# Shaping a minibinder for a winged helix-turn-helix regulator

Our target is a winged helix-turn-helix transcriptional regulator from Hyphomicrobiales, possibly just one domain of the protein.

Here is its sequence: MDEIDPNLFRSQCVLTKSRRAARSVSRHFGRLIKPHGVTPSQASLLFALYGSEAASVSELADGMAIERSALTRNLRLLEESGLVEAQIGGRGGAKAYRLSSIGQAKLMEMVPLWHKAQDALRAKIGEDQWRQMQATLALLADL

The site is mostly helical and rich in positive charge. The target's R19, R20, R23, R27, R31 and K34 lie along one stretch, which leads through a loop at G37, V38 and T39 to P40 and S41.

We begin with this 66-residue minibinder: SFYEEVFEEFKKIFSSYDDPEDALDAFDEYLELAELKVKDPEEEKFIQEAFKAADEMEDLILERLQ

Structure prediction before any mutation:
Amino acid sequence: MDEIDPNLFRSQCVLTKSRRAARSVSRHFGRLIKPHGVTPSQASLLFALYGSEAASVSELADGMAIERSALTRNLRLLEESGLVEAQIGGRGGAKAYRLSSIGQAKLMEMVPLWHKAQDALRAKIGEDQWRQMQATLALLADL
Amino acid sequence: SFYEEVFEEFKKIFSSYDDPEDALDAFDEYLELAELKVKDPEEEKFIQEAFKAADEMEDLILERLQ
Repeated sequence: MDEIDPNLFRSQCVLTKSRRAARSVSRHFGRLIKPHGVTPSQASLLFALYGSEAASVSELADGMAIERSALTRNLRLLEESGLVEAQIGGRGGAKAYRLSSIGQAKLMEMVPLWHKAQDALRAKIGEDQWRQMQATLALLADL
Repeated sequence: SFYEEVFEEFKKIFSSYDDPEDALDAFDEYLELAELKVKDPEEEKFIQEAFKAADEMEDLILERLQ
């Protein structure tokens, strides 16, 4: 049995590369939204709650493929900041969250910054690679 | 201090996870939260250096898996 090429793991492992890319992209968005006082993960939660009725931790974790402990921490921080509201008595009595009016306003203020972050990344990697990346990410998200 | 707090959290995170990639994800999240609180330019520079150091550490960890 031949030895596995260690450079294959560093250069071509999708598991490692996707996690590293996700951290790098998160930092890119974070630099632009920092003045609004939320992390990229928190901003993603605000977007996930937009236009929806209240969602439980389980529903958010399933929909976003996020570990429940990390999700619970971020929801608590957002609640403390007044950007989300907790409700008791959701489905099965589970705690559920929704955007507050302040949270909705904050989200709308971030939309232009989200566009700037998207546009900057798109310009850096090029239009063809941008479209291919979006299609590939959609396939990977559905595994 | 801020610097001591970051180092203590780094140690706590990396002792809490069996998989170093999970620890790197958690530390990155911590640094993003810490970046929101930072007001001092020297502390902000340290945060950016910590992000870079985490990437370099990931490279070293991957080399040791051969």

It faces the site mainly with its second and third helices. Every structure and binding effect here is computed from modelled interfaces, and none is measured. Each variant is built on the best design so far, the incumbent, and compared with it. Swaps are always in the binder.

## E to L at position 29, F to S at position 51

E29, on helix 2, hydrogen-bonds to the target's S41 and N74, while F51, on helix 3, rests against its R27. In silico, these swaps should lower affinity. No reliable pose emerges, so we must infer why: leucine's side chain cannot hydrogen-bond, and serine offers little surface to an arginine.

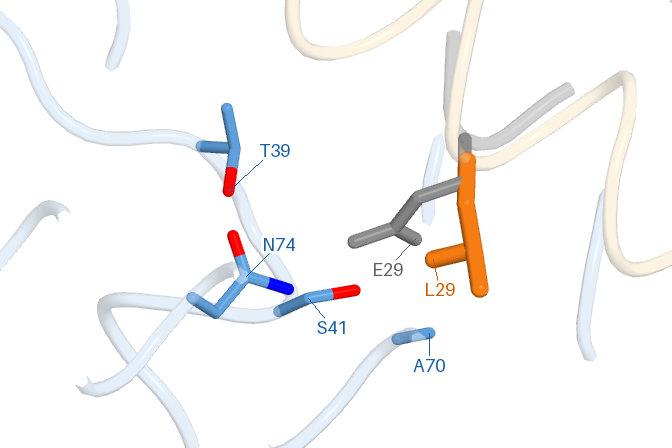
The new side chain (orange) and the old (gray) for E to L at position 29, with target residues T39, S41, A70 and N74 in blue. The close-ups each come from a single predicted structure, whose polar contacts are dashed; the text follows the consensus of the predictions, so the two can differ.

## D to T at position 28, E to Y at position 35

Both sit on helix 2. D28 touches the target's R23 and forms a salt bridge with R27, and E35 lies against its K34. This pair is expected to weaken the complex, and the binder finds no convincing placement. Threonine cannot replace the salt bridge and suits helices poorly, so it is a plausible cause, though the swaps are not separated.

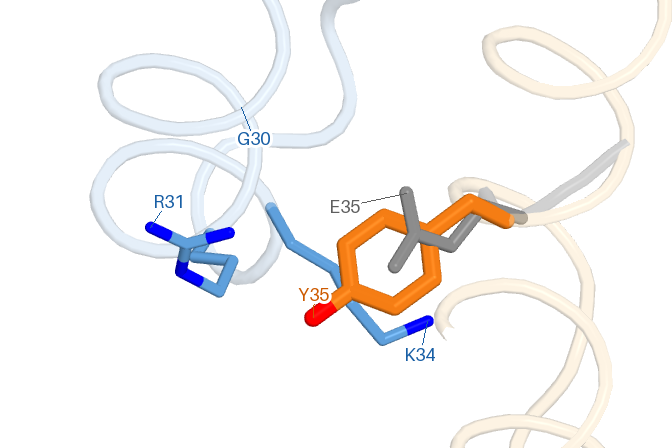
E to Y at position 35, with the target's G30, R31 and K34.

## D to E at position 22, L to D at position 24

Early in helix 2, D22 pairs with the target's R19, and L24 only grazes its R23. Relative to the incumbent, the predicted association is far weaker, with no dependable pose. Glutamate keeps the charge at 22, so the more drastic swap is at 24, where leucine may support the binder's own fold.

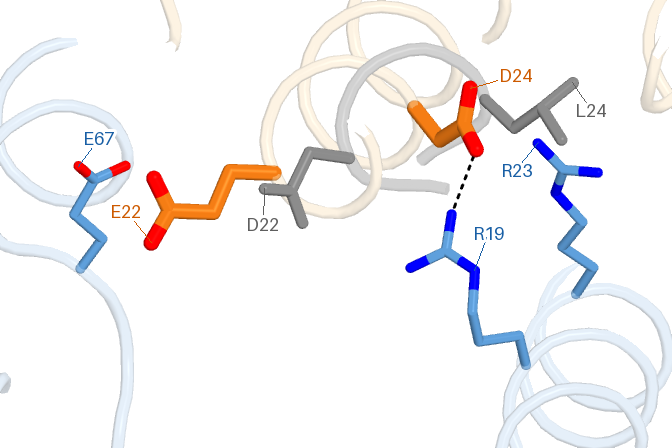
D to E at position 22 and L to D at position 24, with the target's R19, R23 and E67.

## D to M at position 28, E to N at position 29

D28 engages the target's R23 and R27, and its neighbor E29 reaches S41 and N74. This variant is predicted to be a worse binder than the incumbent. Its position on the target is uncertain, but removing adjacent negative charges probably costs attraction to this basic surface.

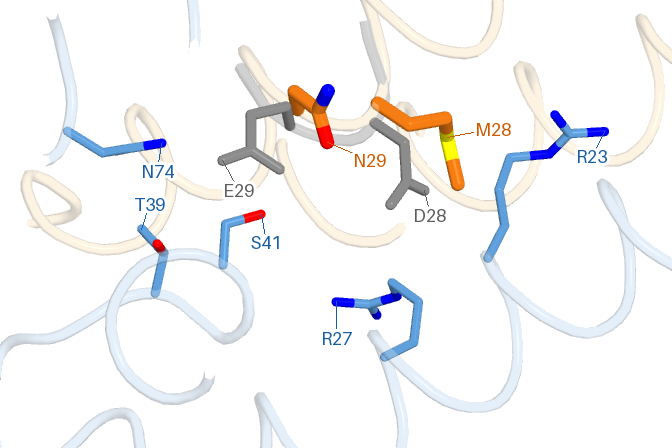
D to M at position 28 and E to N at position 29, with the target's R23, R27, T39, S41 and N74.

## E to H at position 32, L to V at position 36

Further along helix 2, E32 hydrogen-bonds to the target's S26 and touches T39 and P40. L36 covers the target's K34, G37, V38 and T39. In silico, the two swaps should raise affinity, and both carry forward.

H32 gives up the hydrogen bond but lies against the target's R27, T39 and P40. The smaller V36 keeps K34, G37 and V38. The binder's E35 gains a salt bridge to K34, while its E21 loses packing against R19. A flat ring and a compact neighbor may fit this corner more closely, though neither earns the credit alone.

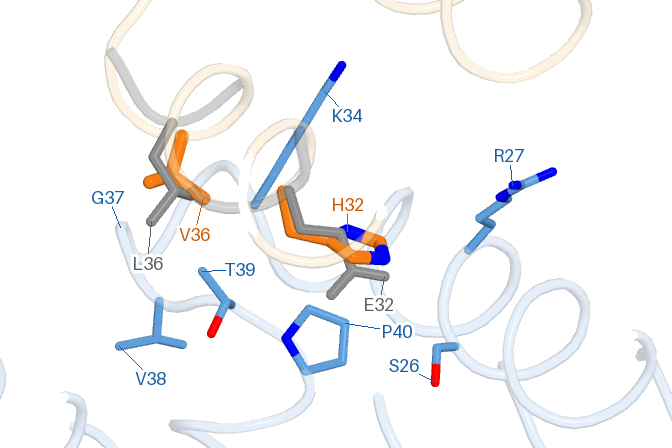
E to H at position 32 and L to V at position 36, with the target's S26, R27, K34 and G37 through P40.

## L to I at position 24, D to P at position 28

L24 is at the fringe of the target's R23, and D28 bridges to R27. Expect a much weaker complex here. The model cannot settle on a pose. Proline removes the charge and lacks the backbone hydrogen a helix needs, so it likely distorts helix 2.

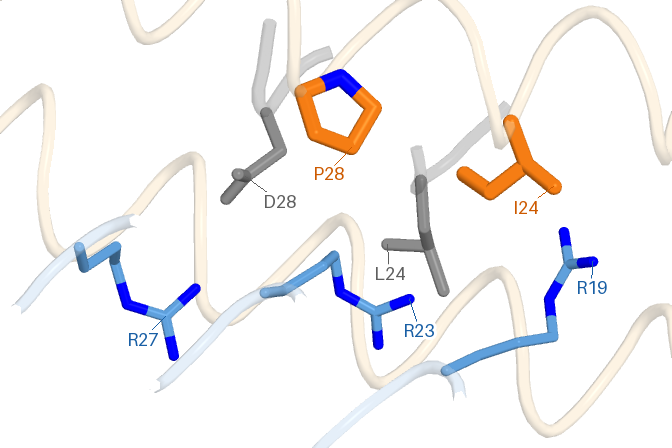
L to I at position 24 and D to P at position 28, with the target's R19, R23 and R27.

## H to L at position 32, F to W at position 51

H32 sits against the target's R27, T39 and P40, and F51 meets R27 from helix 3. Against the incumbent, the computed association weakens sharply, leaving no trustworthy pose. Tryptophan preserves aromatic character at 51, whereas leucine loses both ring and polarity at 32, which may be the greater disruption.

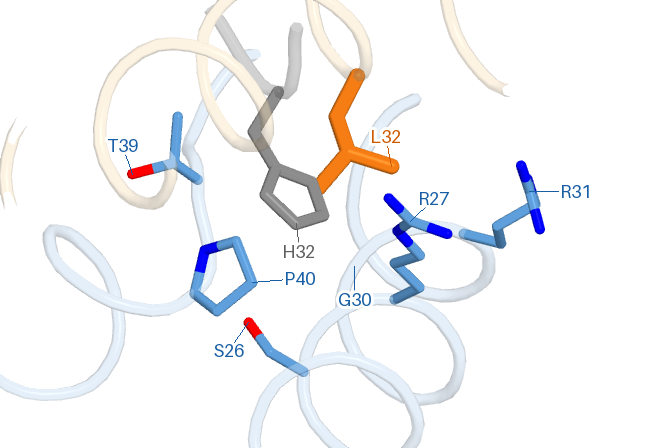
H to L at position 32, with the target's S26, R27, G30, R31, T39 and P40.

## L to F at position 24, E to Y at position 29

L24 brushes the target's R23, and E29 now hydrogen-bonds to S41 alone. We get a far worse predicted binder, with no clear docking arrangement. Two bulky rings could crowd the fold or the interface, but we have no contacts to confirm that.

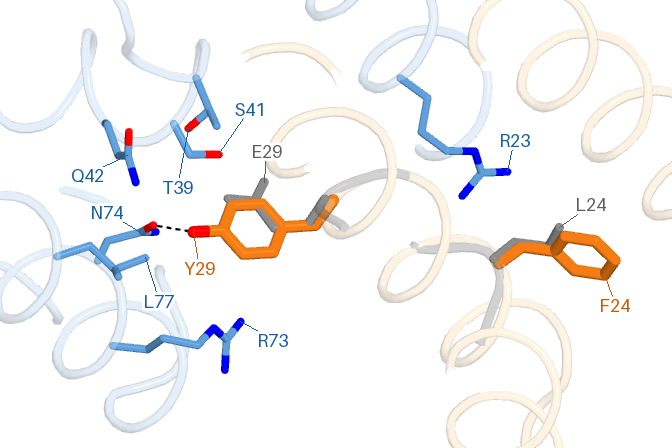
L to F at position 24 and E to Y at position 29, with target residues including R23, S41 and N74.

## V to D at position 36, D to K at position 59

V36 nestles against the target's K34, G37 and V38, while D59, on helix 3, pairs with its R20. In silico, affinity should fall steeply. No credible pose remains, and either swap could be responsible: aspartate puts a charge into a snug contact, and lysine would repel R20.

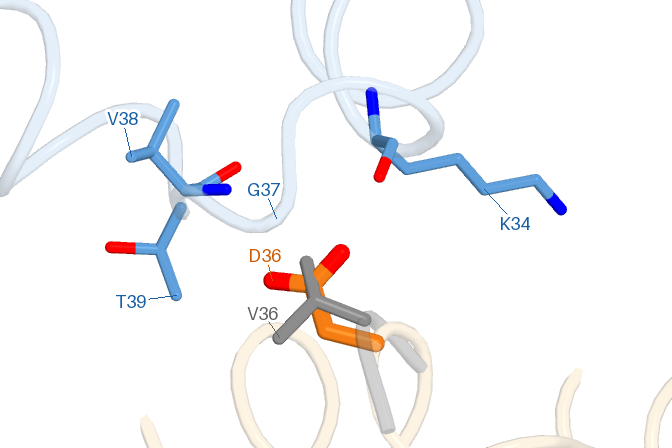
V to D at position 36, laid onto the earlier design's pose, with the target's K34, G37, V38 and T39.

## Q to R at position 48, F to Y at position 51

On helix 3, Q48 hardly reaches the target's K34, and F51 leans on R27. These swaps are expected to leave the complex about as strong as before, so the incumbent stays.

R48 finds no lasting partner, and Y51 still leans on R27. The binder's H32 picks up the target's S26, but the salt bridges from E35 to K34 and from D55 to R20 disappear. Another aromatic ring appears acceptable at 51.

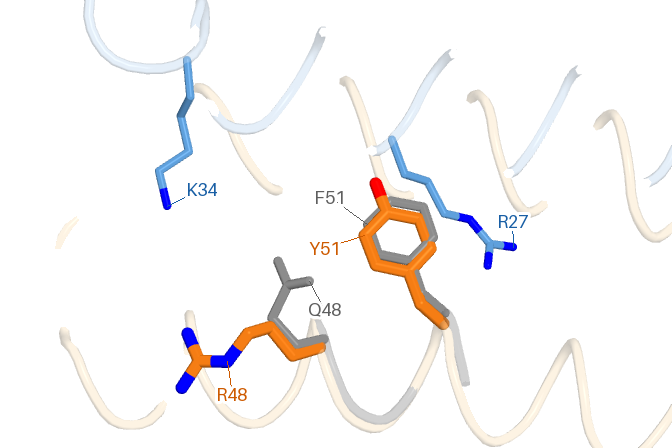
Q to R at position 48 and F to Y at position 51, with the target's R27 and K34.

## E to M at position 21, F to W at position 51

E21, on helix 2, has a backbone hydrogen bond to the target's R19 and a salt bridge to R23. F51 contacts R27. Relative to the incumbent, this pair weakens the modelled association.

M21 keeps the backbone bond and packs against R19, but cannot pair with R23. W51 stays on R27. Elsewhere, the binder's D28 switches its salt bridge from R27 to R23, and its D19 and D25 lose theirs to R19 and R23, respectively. New packing by L24 on R23 and L33 on L77 apparently cannot make up for the disturbed charge network.

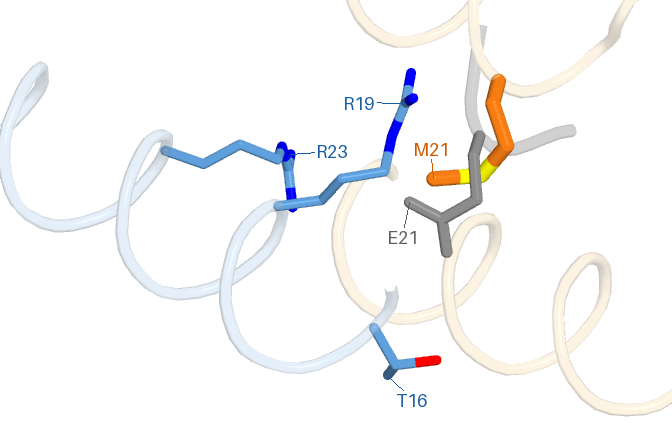
E to M at position 21, with the target's T16, R19 and R23.

## E to R at position 21, E to D at position 29

E21 holds the target's R19 and R23, and E29 bonds to its S41. The prediction is a much poorer binder than the incumbent, with no well-defined pose. Arginine at 21 would face like charges, and the shorter aspartate may not reach S41.

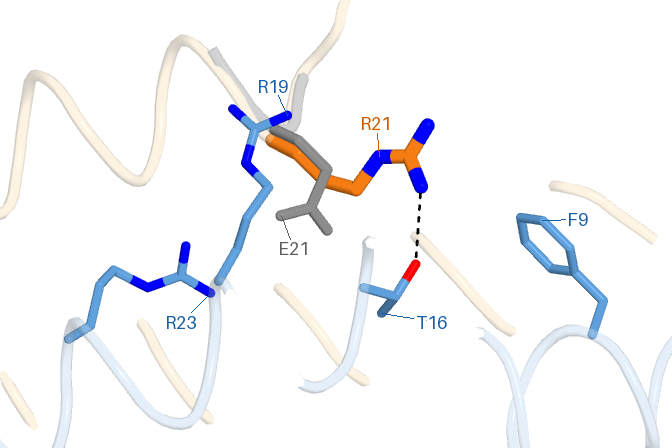
E to R at position 21, with the target's F9, T16, R19 and R23.

## E to S at position 29, E to R at position 58

E29 bonds to the target's S41, while E58, on helix 3, bridges R20 and R23. In silico, these swaps should greatly lower affinity. The placement is unresolved, but an arginine beside those two arginines probably turns attraction into repulsion, and serine shortens the reach at 29.

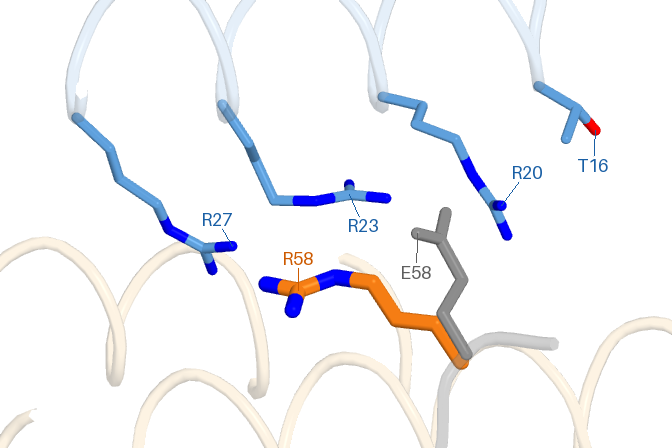
E to R at position 58, with the target's T16, R20, R23 and R27.

## L to E at position 33, E to Y at position 35

On helix 2, L33 touches the target's T39, and E35 both touches and salt-bridges K34. Together, the swaps are expected to strengthen the complex, and both join the incumbent.

E33 keeps T39 and adds a salt bridge to the target's R73. Y35 lies along R31 and K34, with a backbone hydrogen bond to K34. The binder's V38 also makes a backbone bond to K34, its E44 packs there, and its H32 reaches S26. The gain plausibly combines a new charge pair with a ring covering long basic side chains. Tyrosine is evidently acceptable here, which points to threonine at 28 in the earlier loss, although the background has changed.

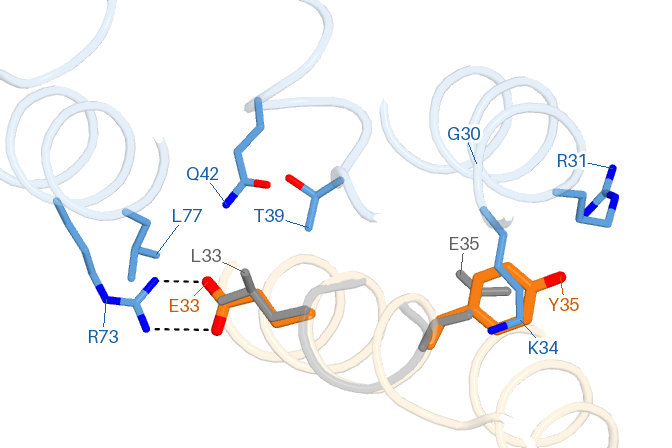
L to E at position 33 and E to Y at position 35, with target residues including R31, K34, T39 and R73.

## Q to E at position 48, F to W at position 51

Q48 now rests on the target's R31, while F51 packs against R27 and makes a backbone hydrogen bond to it. Compared with the incumbent, the computed association strengthens, and we keep both swaps.

E48 retains its packing and adds a salt bridge to R31, a likely benefit from a side chain of nearly the same shape. W51 covers R27 without the backbone bond. Tryptophan has also appeared in two losing variants, so its own contribution remains unknown.

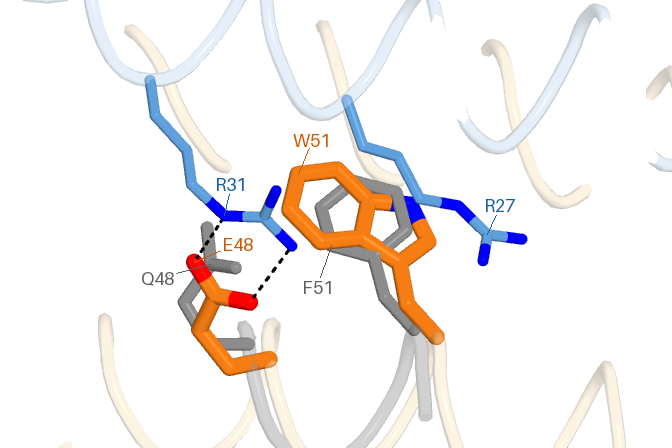
Q to E at position 48 and F to W at position 51, with the target's R27 and R31.

## E to Y at position 29, E to D at position 48

E29 hydrogen-bonds to the target's S41, and E48 both packs and pairs with R31. This variant is predicted to bind less well than the incumbent.

Y29 scarcely meets S41, and D48 keeps the salt bridge but loses the packing. The binder's E33 slips off T39, although W51 gains R31 and E63 gains R10. Glutamate's combination of length and charge may matter at both positions.

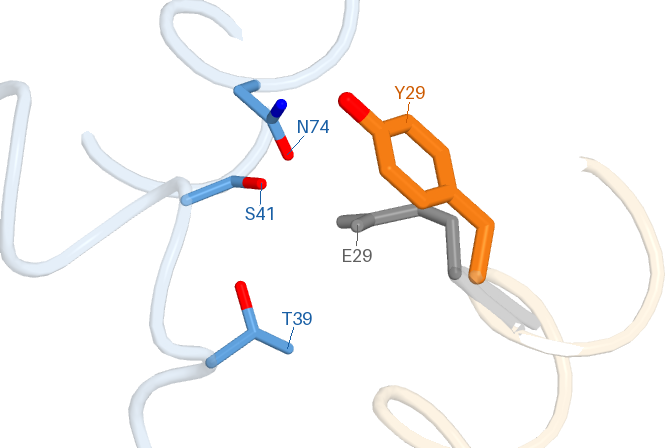
E to Y at position 29, with the target's T39, S41 and N74.

## What this target favors

The best design overall carries H32, E33, Y35, V36, E48 and W51. It is predicted to bind far better than the starting design, and its interface is modelled with confidence.

Its sequence is: SFYEEVFEEFKKIFSSYDDPEDALDAFDEYLHEAYVKVKDPEEEKFIEEAWKAADEMEDLILERLQ

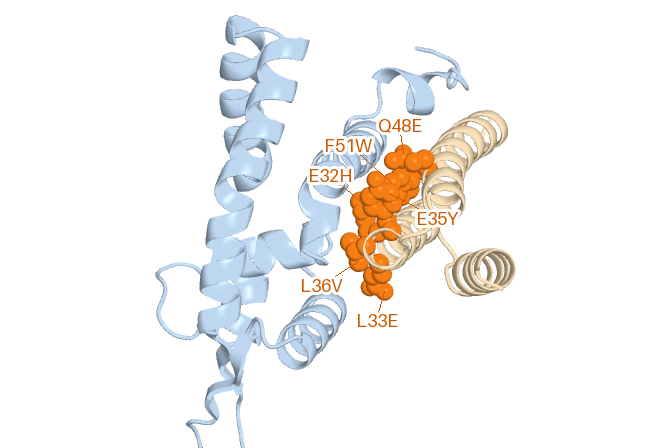
The final complex, with the target in pale blue, the binder in pale orange and side chains that differ from the start as orange spheres.

The predictions favor an acidic binder face. E21, D22, D25 and D28 on helix 2, with D55, E58 and D59 on helix 3, meet the target's cluster of R19, R20, R23 and R27. Glutamates at binder positions 33, 44 and 48 extend that pairing to R73, K34 and R31. Glutamate also looks preferable at 29, facing S41: every variant replacing it ranks lower, though each carries a second swap.

Among those charges, the models favor rings and compact packing. That means histidine at 32 against the target's S26, R27, T39 and P40, tyrosine at 35 along R31 and K34, an aromatic at 51 over R27, and valine at 36 against the target's loop.

Since all swaps come in pairs, the cautions are inferences too. The predictions argue against positive charges at binder positions 21, 58 and 59, against losing the acid at 28, and against proline within helix 2. They also discourage leucine at 32, aspartate at 36 and replacing L24, which may matter to the fold despite its slight contact with the target.